Client: My target is a DUF3592 domain-containing protein from Sphingobacteriaceae: MSKKRKRGGDPIFGNWKIHLGTILILFLVGRFIYGASEKTIENYRLANNGKLSNGIVTSRMKVGGKGTISIEYSFQVNHVKYIGQTTNEGYEIGDSLYVIYLPKKPMINRSYTFIKKNYTTHIAP

The starting antibody Fv is: VH: QVQLQQPGAELVKPGTSMKLSCKASGYTSEFAFDHWVKQRPGQGLEWIGMIAVLSDVAKYNENFKSKATLTVDKSSSTAYMQFSSLTSEDSAVYYCVRDTGEFDSDDEGNFYWGQGTTLTVSS VL: DIVLTQSPASLAVSLGQRATISCRASESVSLFDINFLHWYQQKPGQPPKLLIFRGSYLESGIPVRFSGSGSRTDFTLTINPVEADDVATYYCHQHIPDSWTFGSGTKLEIK

Predicted structure:
């Protein structure tokens, strides 16, 4: 018996709007999980292969409704300037911080404090 | 290449104020940091603090916050350390050290040392 | 603050023998494969001279009889063979995080 040939009354065919809604929700959840995994993968890549530079805080502002403090910093790699962001760390404009970056893509970077706090340097061999 | 020039010696009386200089030449960058290190005769090395050239913001070892003030003059590429009130315990060699800010440079360390200034505080 | 415990405080070694100097950090001074620890030689009246950078890399112009090893919290400077010119004080130096710390030094003498 094939469910595909039938069915105004077939639960799958007759409930297609519910199934489409479920599929859309699963796609949205899947996209959210993929995005979070990408950032997590970047953080582990930084933890394993990152290099350090001295950065300087260039901007500090409150963002969002919960009083999140967004920090923008600038740093240099081989005489080329890069920027990055961090949140809710206790830096003021003009402060120095260590920045960890990927050597082949320095636009991928985080504060050292963030990586040290949340991602230890030890990945099991 | 970075070279740092410091005066060789300074002789001063207790209770005076003094500013030591450190002039950088060669490659210079606004992302550099200048550190200061103290060494009393026969003693080890003590970190005094550092100053970021771009921001003009200094950080200090707690033991030196009331003693030293770090500044930088970008136009002359010169870093300064000023003493608030000198005592005989301030007699030491003072080194400036330039950190270029790029820890992963090729075949060499990224810190460049001055020759040091011998400060003698004598009544 | 990261404390560097350097041992021994002094060391007497015969010419041609091996000298080993230890530096232990109170917390890791390594990030991945990067060690933020340098070794210096200092002779009287001179600034510190870099021997080993980032734990194990030999500075240009330094004899190959100097070597460094270790990671994270435990680092070793080895001089083999010891020569008369090696009479000096040796310091380890950590430069992560935002503040610097130096070991108390190891004075090397010829026996």
């Amino acid at each position: 018996m094939s469910k595909k040939r039938k069915r105004g009354g077939d639960p799958i065919f007759g409930n297609w709007k519910i199934h489409l809604g479920t599929i859309l929700i699963l796609f949205l959840v899947g996209r959210f999980i993929y995005g979070a995994s990408e950032k997590t993968i970047e953080n582990y890549r930084l933890a394993n292969n990152g290099k350090l530079s001295n950065g300087i805080v260039t901007s500090r502002m409150k963002v969002g409704g919960k009083g999140t403090i967004s920090i923008e910093y600038s740093f240099q790699v081989n005489h080329v300037k890069y920027i990055g962001q961090t949140t809710n760390e206790g830096y003021e404009i003009g402060d120095s911080l260590y920045v960890i970056y990927l050597p082949k893509k320095p636009m991928i970077n985080r504060s050292y404090t963030f990586i040290k706090k949340n991602y230890t340097t030890h990945i099991a061999p | 290449q970075v070279q740092l020039q410091q005066p060789g010696a300074e002789l001063v009386k207790p209770g005076t104020s003094m500013k030591l200089s450190c002039k950088a030449s060669g490659y210079t960058s606004e992302f550099a940091f200048d550190h200061w290190v103290k060494q009393r005769p026969g003693q080890g090395l003590e970190w005094i603090g550092m100053i970021a050239v771009l921001s003009d913001v200094a950080k200090y070892n707690e033991n030196f916050k009331s003693k030293a003030t770090l500044t930088v003059d970008k136009s002359s590429s010169t870093a300064y350390m000023q003493f608030s009130s000198l005592t005989s315990e301030d007699s030491a060699v003072y080194y400036c050290v330039r950190d270029t800010g790029e820890f992963d440079s090729d075949d060499e360390g990224n810190f460049y040392w001055g020759q040091g200034t011998t400060l003698t505080v004598s009544s | 603050d990261i404390v560097l415990t350097q041992s021994p405080a002094s060391l007497a070694v015969s010419l041609g023998q091996r000298a080993t100097i230890s530096c232990r950090a109170s917390e890791s001074v390594s990030l991945f494969d990067i060690n933020f620890l340098h070794w210096y030689q200092q002779k009287p009246g001179q600034p510190p001279k870099l021997l080993i950078f980032r734990g194990s890399y030999l500075e240009s112009g330094i004899p190959v009889r100097f070597s460094g090893s270790g990671s994270r919290t435990d680092f070793t400077l080895t001089i083999n063979p010891v020569e008369a010119d090696d009479v000096a004080t040796y310091y380890c130096h950590q430069h992560i995080p935002d503040s610097w710390t130096f070991g108390s030094g190891t004075k090397l003498e010829i026996k």

How does it sit?

Consultant: Every structure and outcome here is predicted, with no binding measurements behind it. Numbering runs sequentially along each chain.

The Fv lies mainly against the target's strands. Heavy-chain F31 covers target S74, F75, Q76 and K81, heavy-chain F33 meets target N54, I56 and S96, and heavy-chain F103 rests on target L52 through N54 and Y98. Light-chain L31 and F36 also contact target L52.

Client: In round one, does binding rise after heavy-chain F103L?

Consultant: Yes, predicted binding rises. Leucine loses target S53 but keeps L52, N54 and Y98, suggesting a smaller hydrophobic side chain suffices here. This becomes the working design.

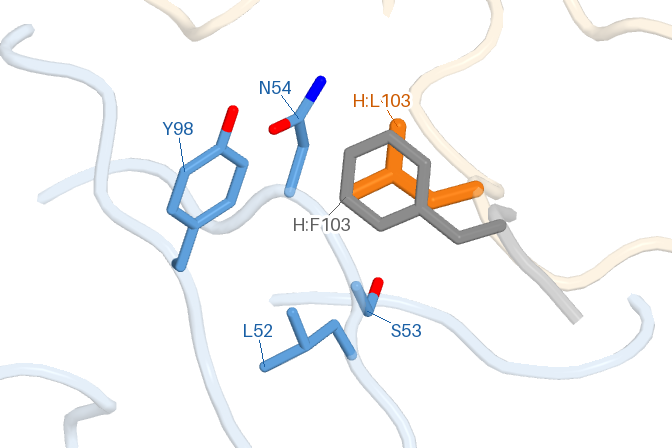
Heavy-chain F103L beside target L52, S53, N54 and Y98, with the old side chain gray, the new one orange and target residues blue. Each close-up shows one of several predicted models, with close polar atoms joined by dashes; a bond that most other predictions lack is treated as absent in the text.

Client: Does adding heavy-chain F31Y/L103N and light-chain F32Y make a stronger binder?

Consultant: No, it is predicted to be weaker, and is dropped. Heavy-chain Y31 gains a hydrogen bond to target S74 but loses K81, while heavy-chain N103 only grazes the strand. Light-chain 32 loses its hold on target I100, Y112, I115 and T120. Reduced hydrophobic packing may explain this, though no mutation is isolated.

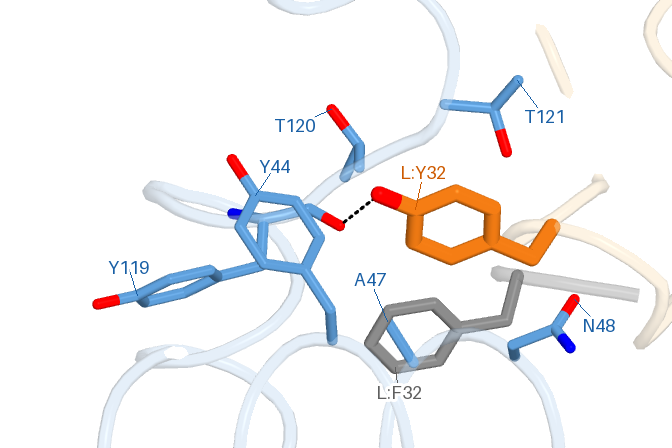
Light-chain F32Y near target Y44, A47, N48 and T120, with the old binder overlaid on the new pose.

Client: Is heavy-chain S29L/A52L/E102H worse than the working design?

Consultant: Yes, far worse in the prediction. Beforehand, heavy-chain S29 hydrogen-bonds to target Q76, the alanine brushes target G94, and the glutamate skims target Q76, N78 and H79. The variant cannot be placed reliably, so the cause is unclear. It is discarded.

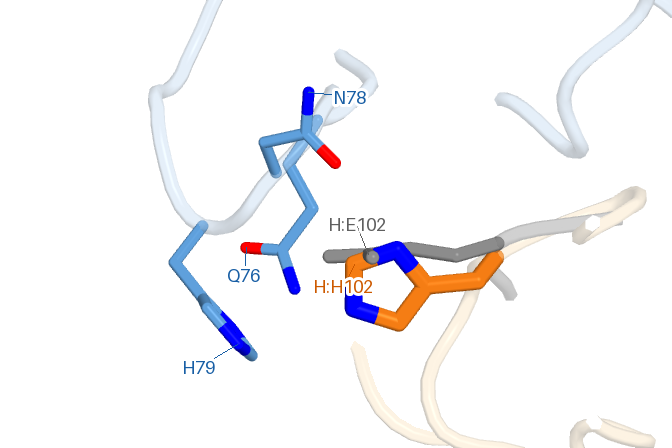
Heavy-chain E102H, overlaid on the earlier pose, near target Q76, N78 and H79.

Client: How does affinity change with heavy-chain Y27F/F31Y/L54F?

Consultant: Predicted affinity falls, so the working design stands. Heavy-chain Y27 hydrogen-bonds to target Q76 and H79, and phenylalanine lacks its hydroxyl. The other mutations enlarge side chains resting on target F75 and I56. Any could matter, but there is no dependable pose to inspect.

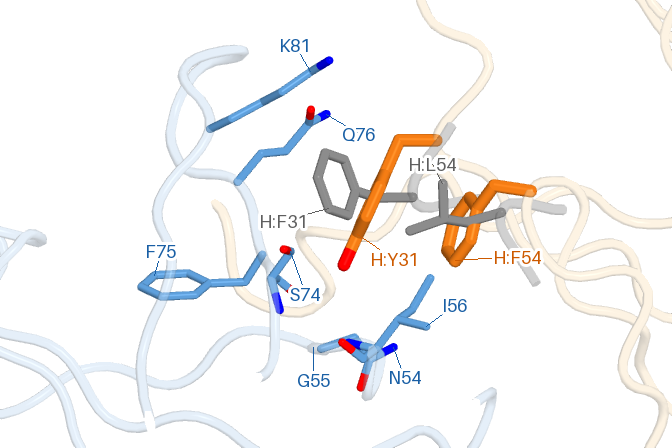
Heavy-chain F31Y/L54F, overlaid on the earlier pose, near target I56, S74, F75 and Q76.

Client: Does binding rise after heavy-chain S29N/A52N/E102S?

Consultant: No, predicted binding falls sharply, and the set is dropped. As in round three, the placement becomes uncertain. At least one original residue may be hard to replace, but these rounds cannot say which.

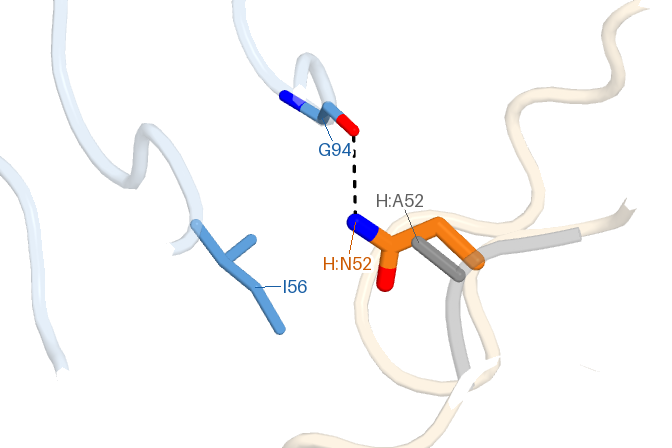
Heavy-chain A52N beside target I56 and G94.

Client: Is light-chain I96V a stronger binder?

Consultant: No, it is computed to be about equivalent. Both side chains just brush target Y98, so the missing methyl group apparently matters little. Isoleucine stays.

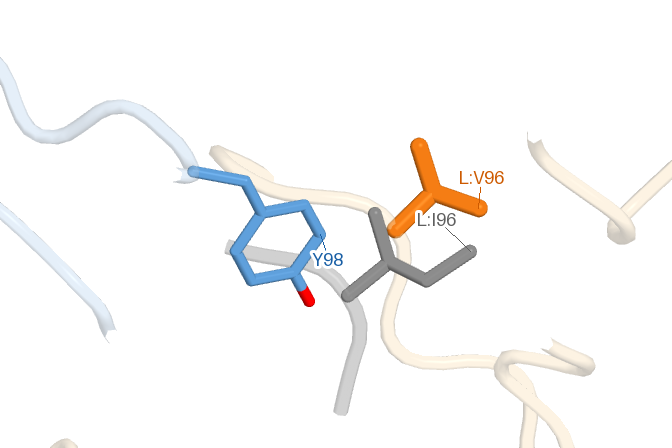
Light-chain I96V beside target Y98.

Client: Is heavy-chain E102Y worse at binding?

Consultant: Yes, it is predicted to be worse. Glutamate touches target Q76, N78 and H79 only lightly, yet tyrosine leaves no trustworthy pose. Its bulk or the lost charge may unsettle the loop. Glutamate stays.

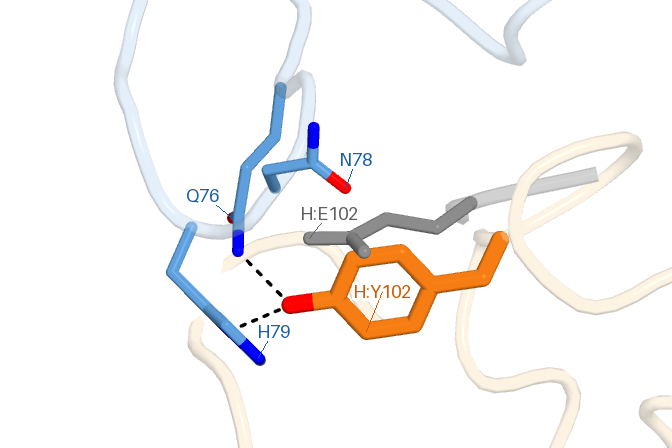
Heavy-chain E102Y beside target Q76, N78 and H79.

Client: What does light-chain S99P do to affinity?

Consultant: Predicted affinity rises, and the mutation joins the working design. Neither residue holds the target, so proline may act by constraining its loop. Heavy-chain K59 gains a hydrogen bond to target S96, heavy-chain A52 meets target I56, and light-chain F32 meets target N48. Some contacts go, including heavy-chain S29's bond to target Q76.

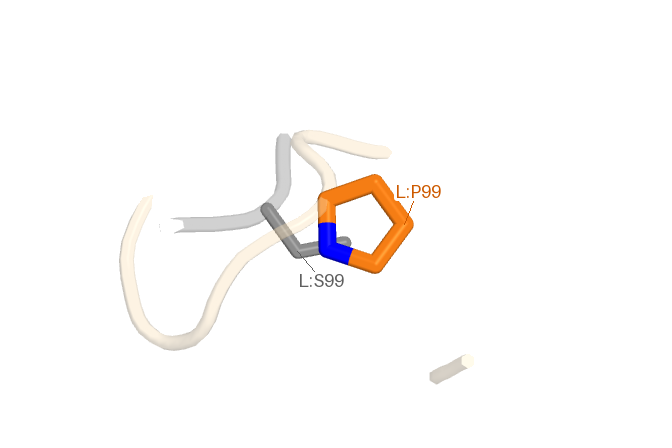
Light-chain S99P, with the old binder overlaid on the new pose and no target residue close enough to draw.

Client: Does binding rise after light-chain F32I?

Consultant: No, modelled binding falls, so phenylalanine stays. Its ring lies against target A47, N48 and H122, whereas isoleucine merely grazes target A124. The shorter, branched side chain probably cannot cover that surface in this arrangement.

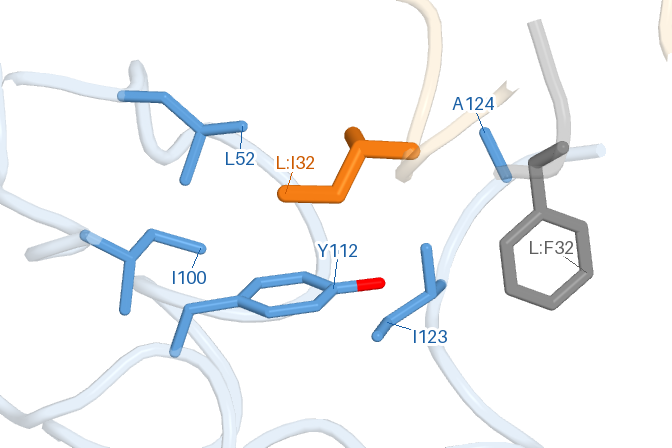
Light-chain F32I near target L52, I100, Y112 and A124, with the old binder overlaid on the new pose.

Client: Is heavy-chain G109I stronger than the working design?

Consultant: No, predicted binding is about equivalent. Neither residue makes lasting contact with the target, and shifts elsewhere bring no evident net gain. Glycine remains.

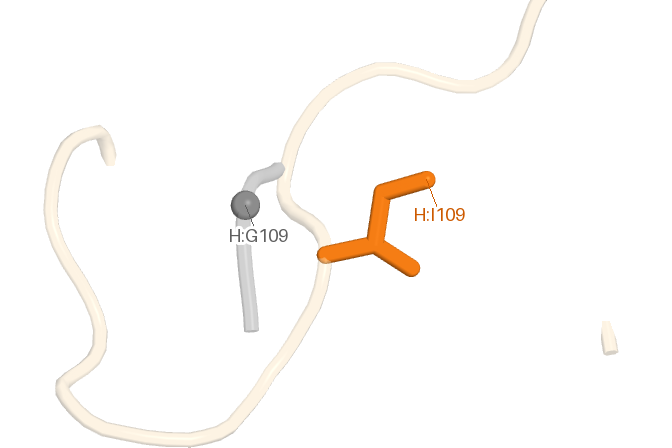
Heavy-chain G109I, with no target residue close enough to draw.

Client: Is light-chain S30T a worse binder?

Consultant: Yes, it is predicted to be far worse, and is dropped. Neither residue engages the target, so direct contacts do not explain this. Heavy-chain F31 and A52 lose target I56, and heavy-chain K59 loses its bond to target S96. Threonine's branching may reshape the loop and shift the Fv.

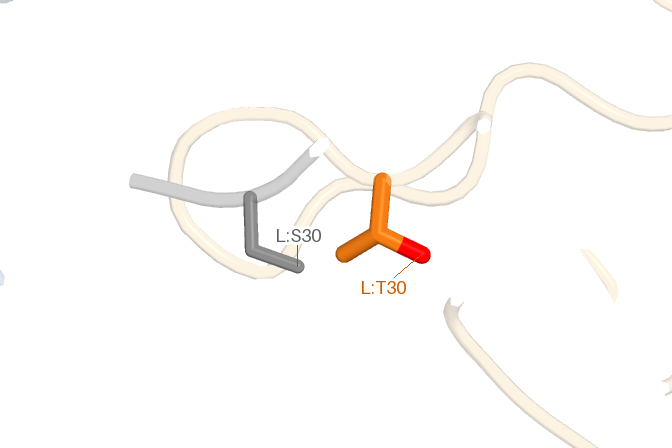
Light-chain S30T, with no target residue within drawing range.

Client: How does affinity respond to heavy-chain G101S with light-chain S28Y/F36S?

Consultant: Predicted affinity rises, and all three carry forward. Light-chain S28 only brushes target K116, but tyrosine reaches target I123, A124 and P125 and hydrogen-bonds to the I123 backbone. Light-chain 36 gives up target L52 and Y112, while light-chain I34 picks up L52. Heavy-chain 101 keeps its backbone bond to target S53 but loses that to N54. The new packing may outweigh the losses, though credit belongs to the set.

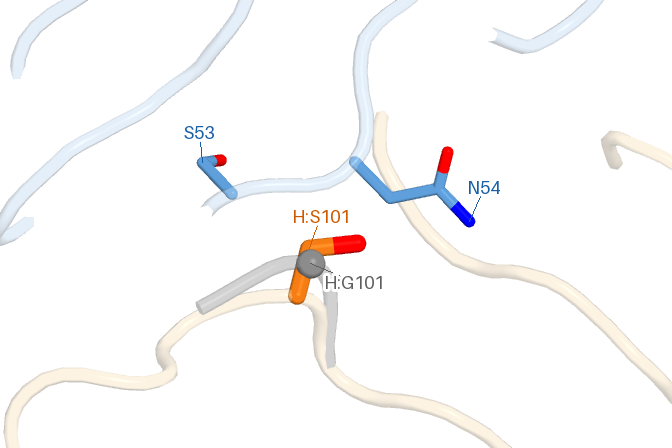
Heavy-chain G101S beside target S53 and N54.

Client: Does binding rise after heavy-chain S101G/L103Y with light-chain F32I?

Consultant: Yes, computed binding rises, making this the working design. Heavy-chain Y103 keeps leucine's packing against target L52 and S53 and adds a hydrogen bond to N54, plausibly suiting this partly polar strand. Heavy-chain F31's backbone also bonds to target N54. Heavy-chain 101 loses its bond to target S53, and light-chain 32 keeps target N48 but loses A47. Light-chain F32I hurts alone in round nine, so here it may be tolerated or simply outweighed.

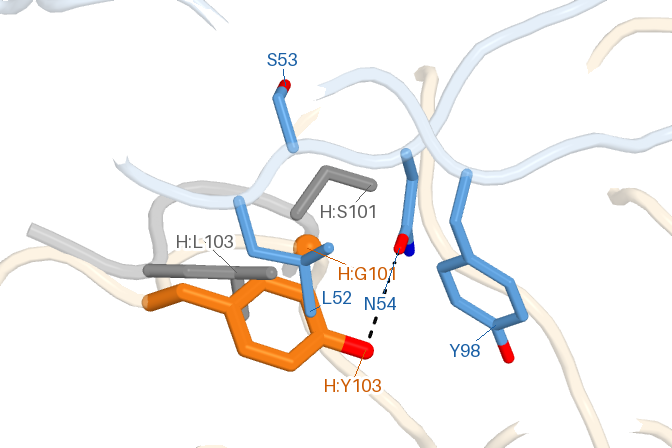
Heavy-chain S101G/L103Y beside target L52, S53, N54 and Y98.

Client: Is light-chain P97K a stronger binder?

Consultant: No, it is predicted to be far weaker. Proline lightly touches target K116, while the lysine variant has no reliable placement. Charge repulsion or lost loop rigidity could be responsible. Proline stays.

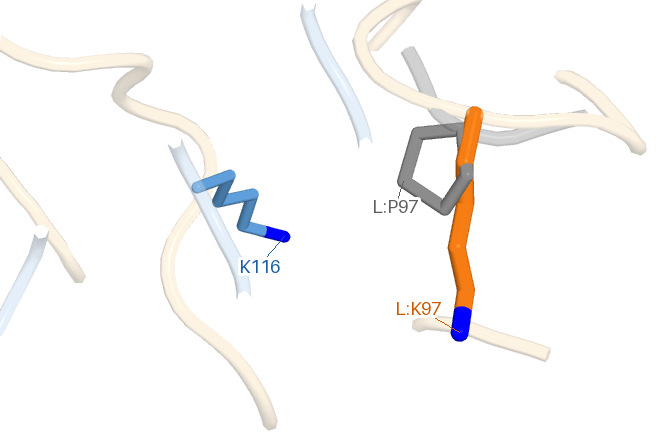
Light-chain P97K, overlaid on the earlier pose, near target K116.

Client: Is heavy-chain S29D/F33Y with light-chain Y28F worse?

Consultant: No, expected binding is about equivalent, and the working design stands. Heavy-chain Y33 adds hydrogen bonds to the backbone of target G55 and L97 but loses I56. Light-chain F28 keeps a backbone bond to target K116 but loses T120, and heavy-chain 29 no longer grazes target Q76. Gains and losses may cancel.

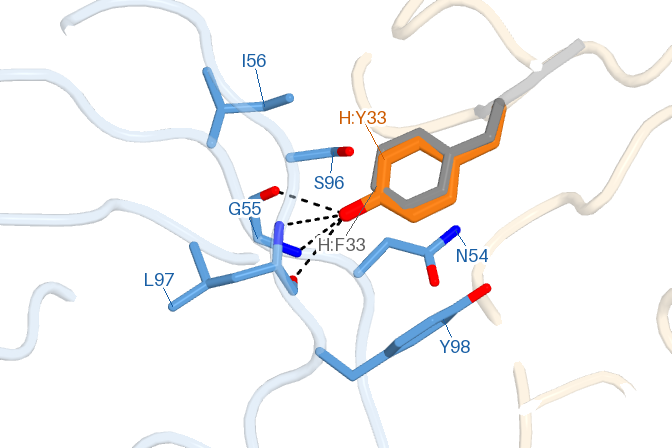
Heavy-chain F33Y beside target N54, G55, I56, S96, L97 and Y98.

Client: Describe the change in affinity with heavy-chain A52I.

Consultant: Predicted affinity falls, so alanine stays. It skims target I56, G94 and S96, whereas isoleucine presses against target I56, D95 and S96. Heavy-chain G101 regains backbone bonds, but heavy-chain F31 loses target N54 and heavy-chain F33 loses target Y98. The added bulk seems to displace its neighbours.

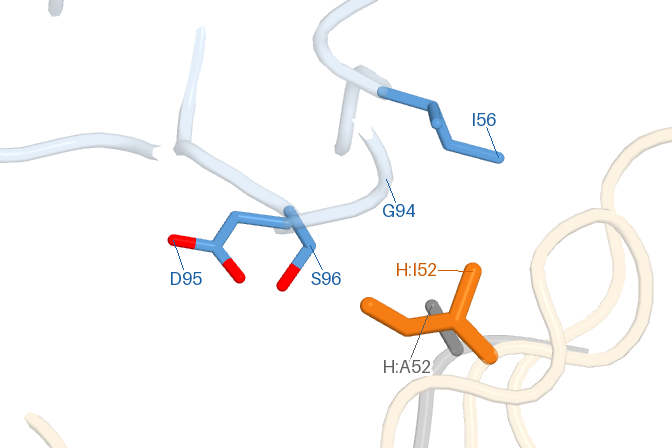
Heavy-chain A52I beside target I56, G94, D95 and S96.

Client: Which design is best overall?

Consultant: The one from round thirteen, with a confidently modelled interface and far better predicted binding than the start. It carries heavy-chain F103Y and light-chain S28Y/F32I/F36S/S99P: VH: QVQLQQPGAELVKPGTSMKLSCKASGYTSEFAFDHWVKQRPGQGLEWIGMIAVLSDVAKYNENFKSKATLTVDKSSSTAYMQFSSLTSEDSAVYYCVRDTGEYDSDDEGNFYWGQGTTLTVSS VL: DIVLTQSPASLAVSLGQRATISCRASEYVSLIDINSLHWYQQKPGQPPKLLIFRGSYLESGIPVRFSGSGSRTDFTLTINPVEADDVATYYCHQHIPDPWTFGSGTKLEIK

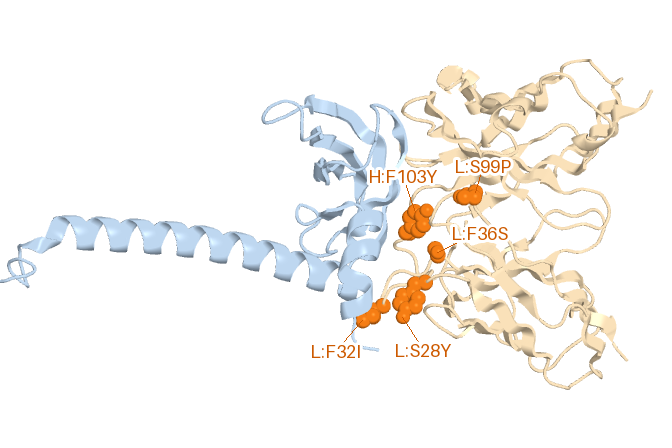
The final complex, with the target pale blue, the binder pale orange and side chains that differ from the start as orange spheres.

Client: What does this target want from a binder?

Consultant: The predictions favor hydrophobic cover over its strands, supported by hydrogen bonds. Aromatic heavy-chain F31, F33 and Y103 surround target N54, which hydrogen-bonds with heavy-chain D99 and Y103. Heavy-chain Y27 and K59 bond to target H79 and S96 respectively, and acidic heavy-chain E30 pairs with target K81. Aliphatic light-chain L31, I34 and I96 cover the patch around target L52 and Y112, while light-chain Y28 reaches target K116 and T120.

They also favor keeping residues that hardly touch the target but may shape the loops: small heavy-chain A52, heavy-chain E102, light-chain S30, and prolines at light-chain 97 and 99. They disfavor bulk at heavy-chain 52, tyrosine at heavy-chain 102, threonine at light-chain 30, and lysine at light-chain 97 beside target K116.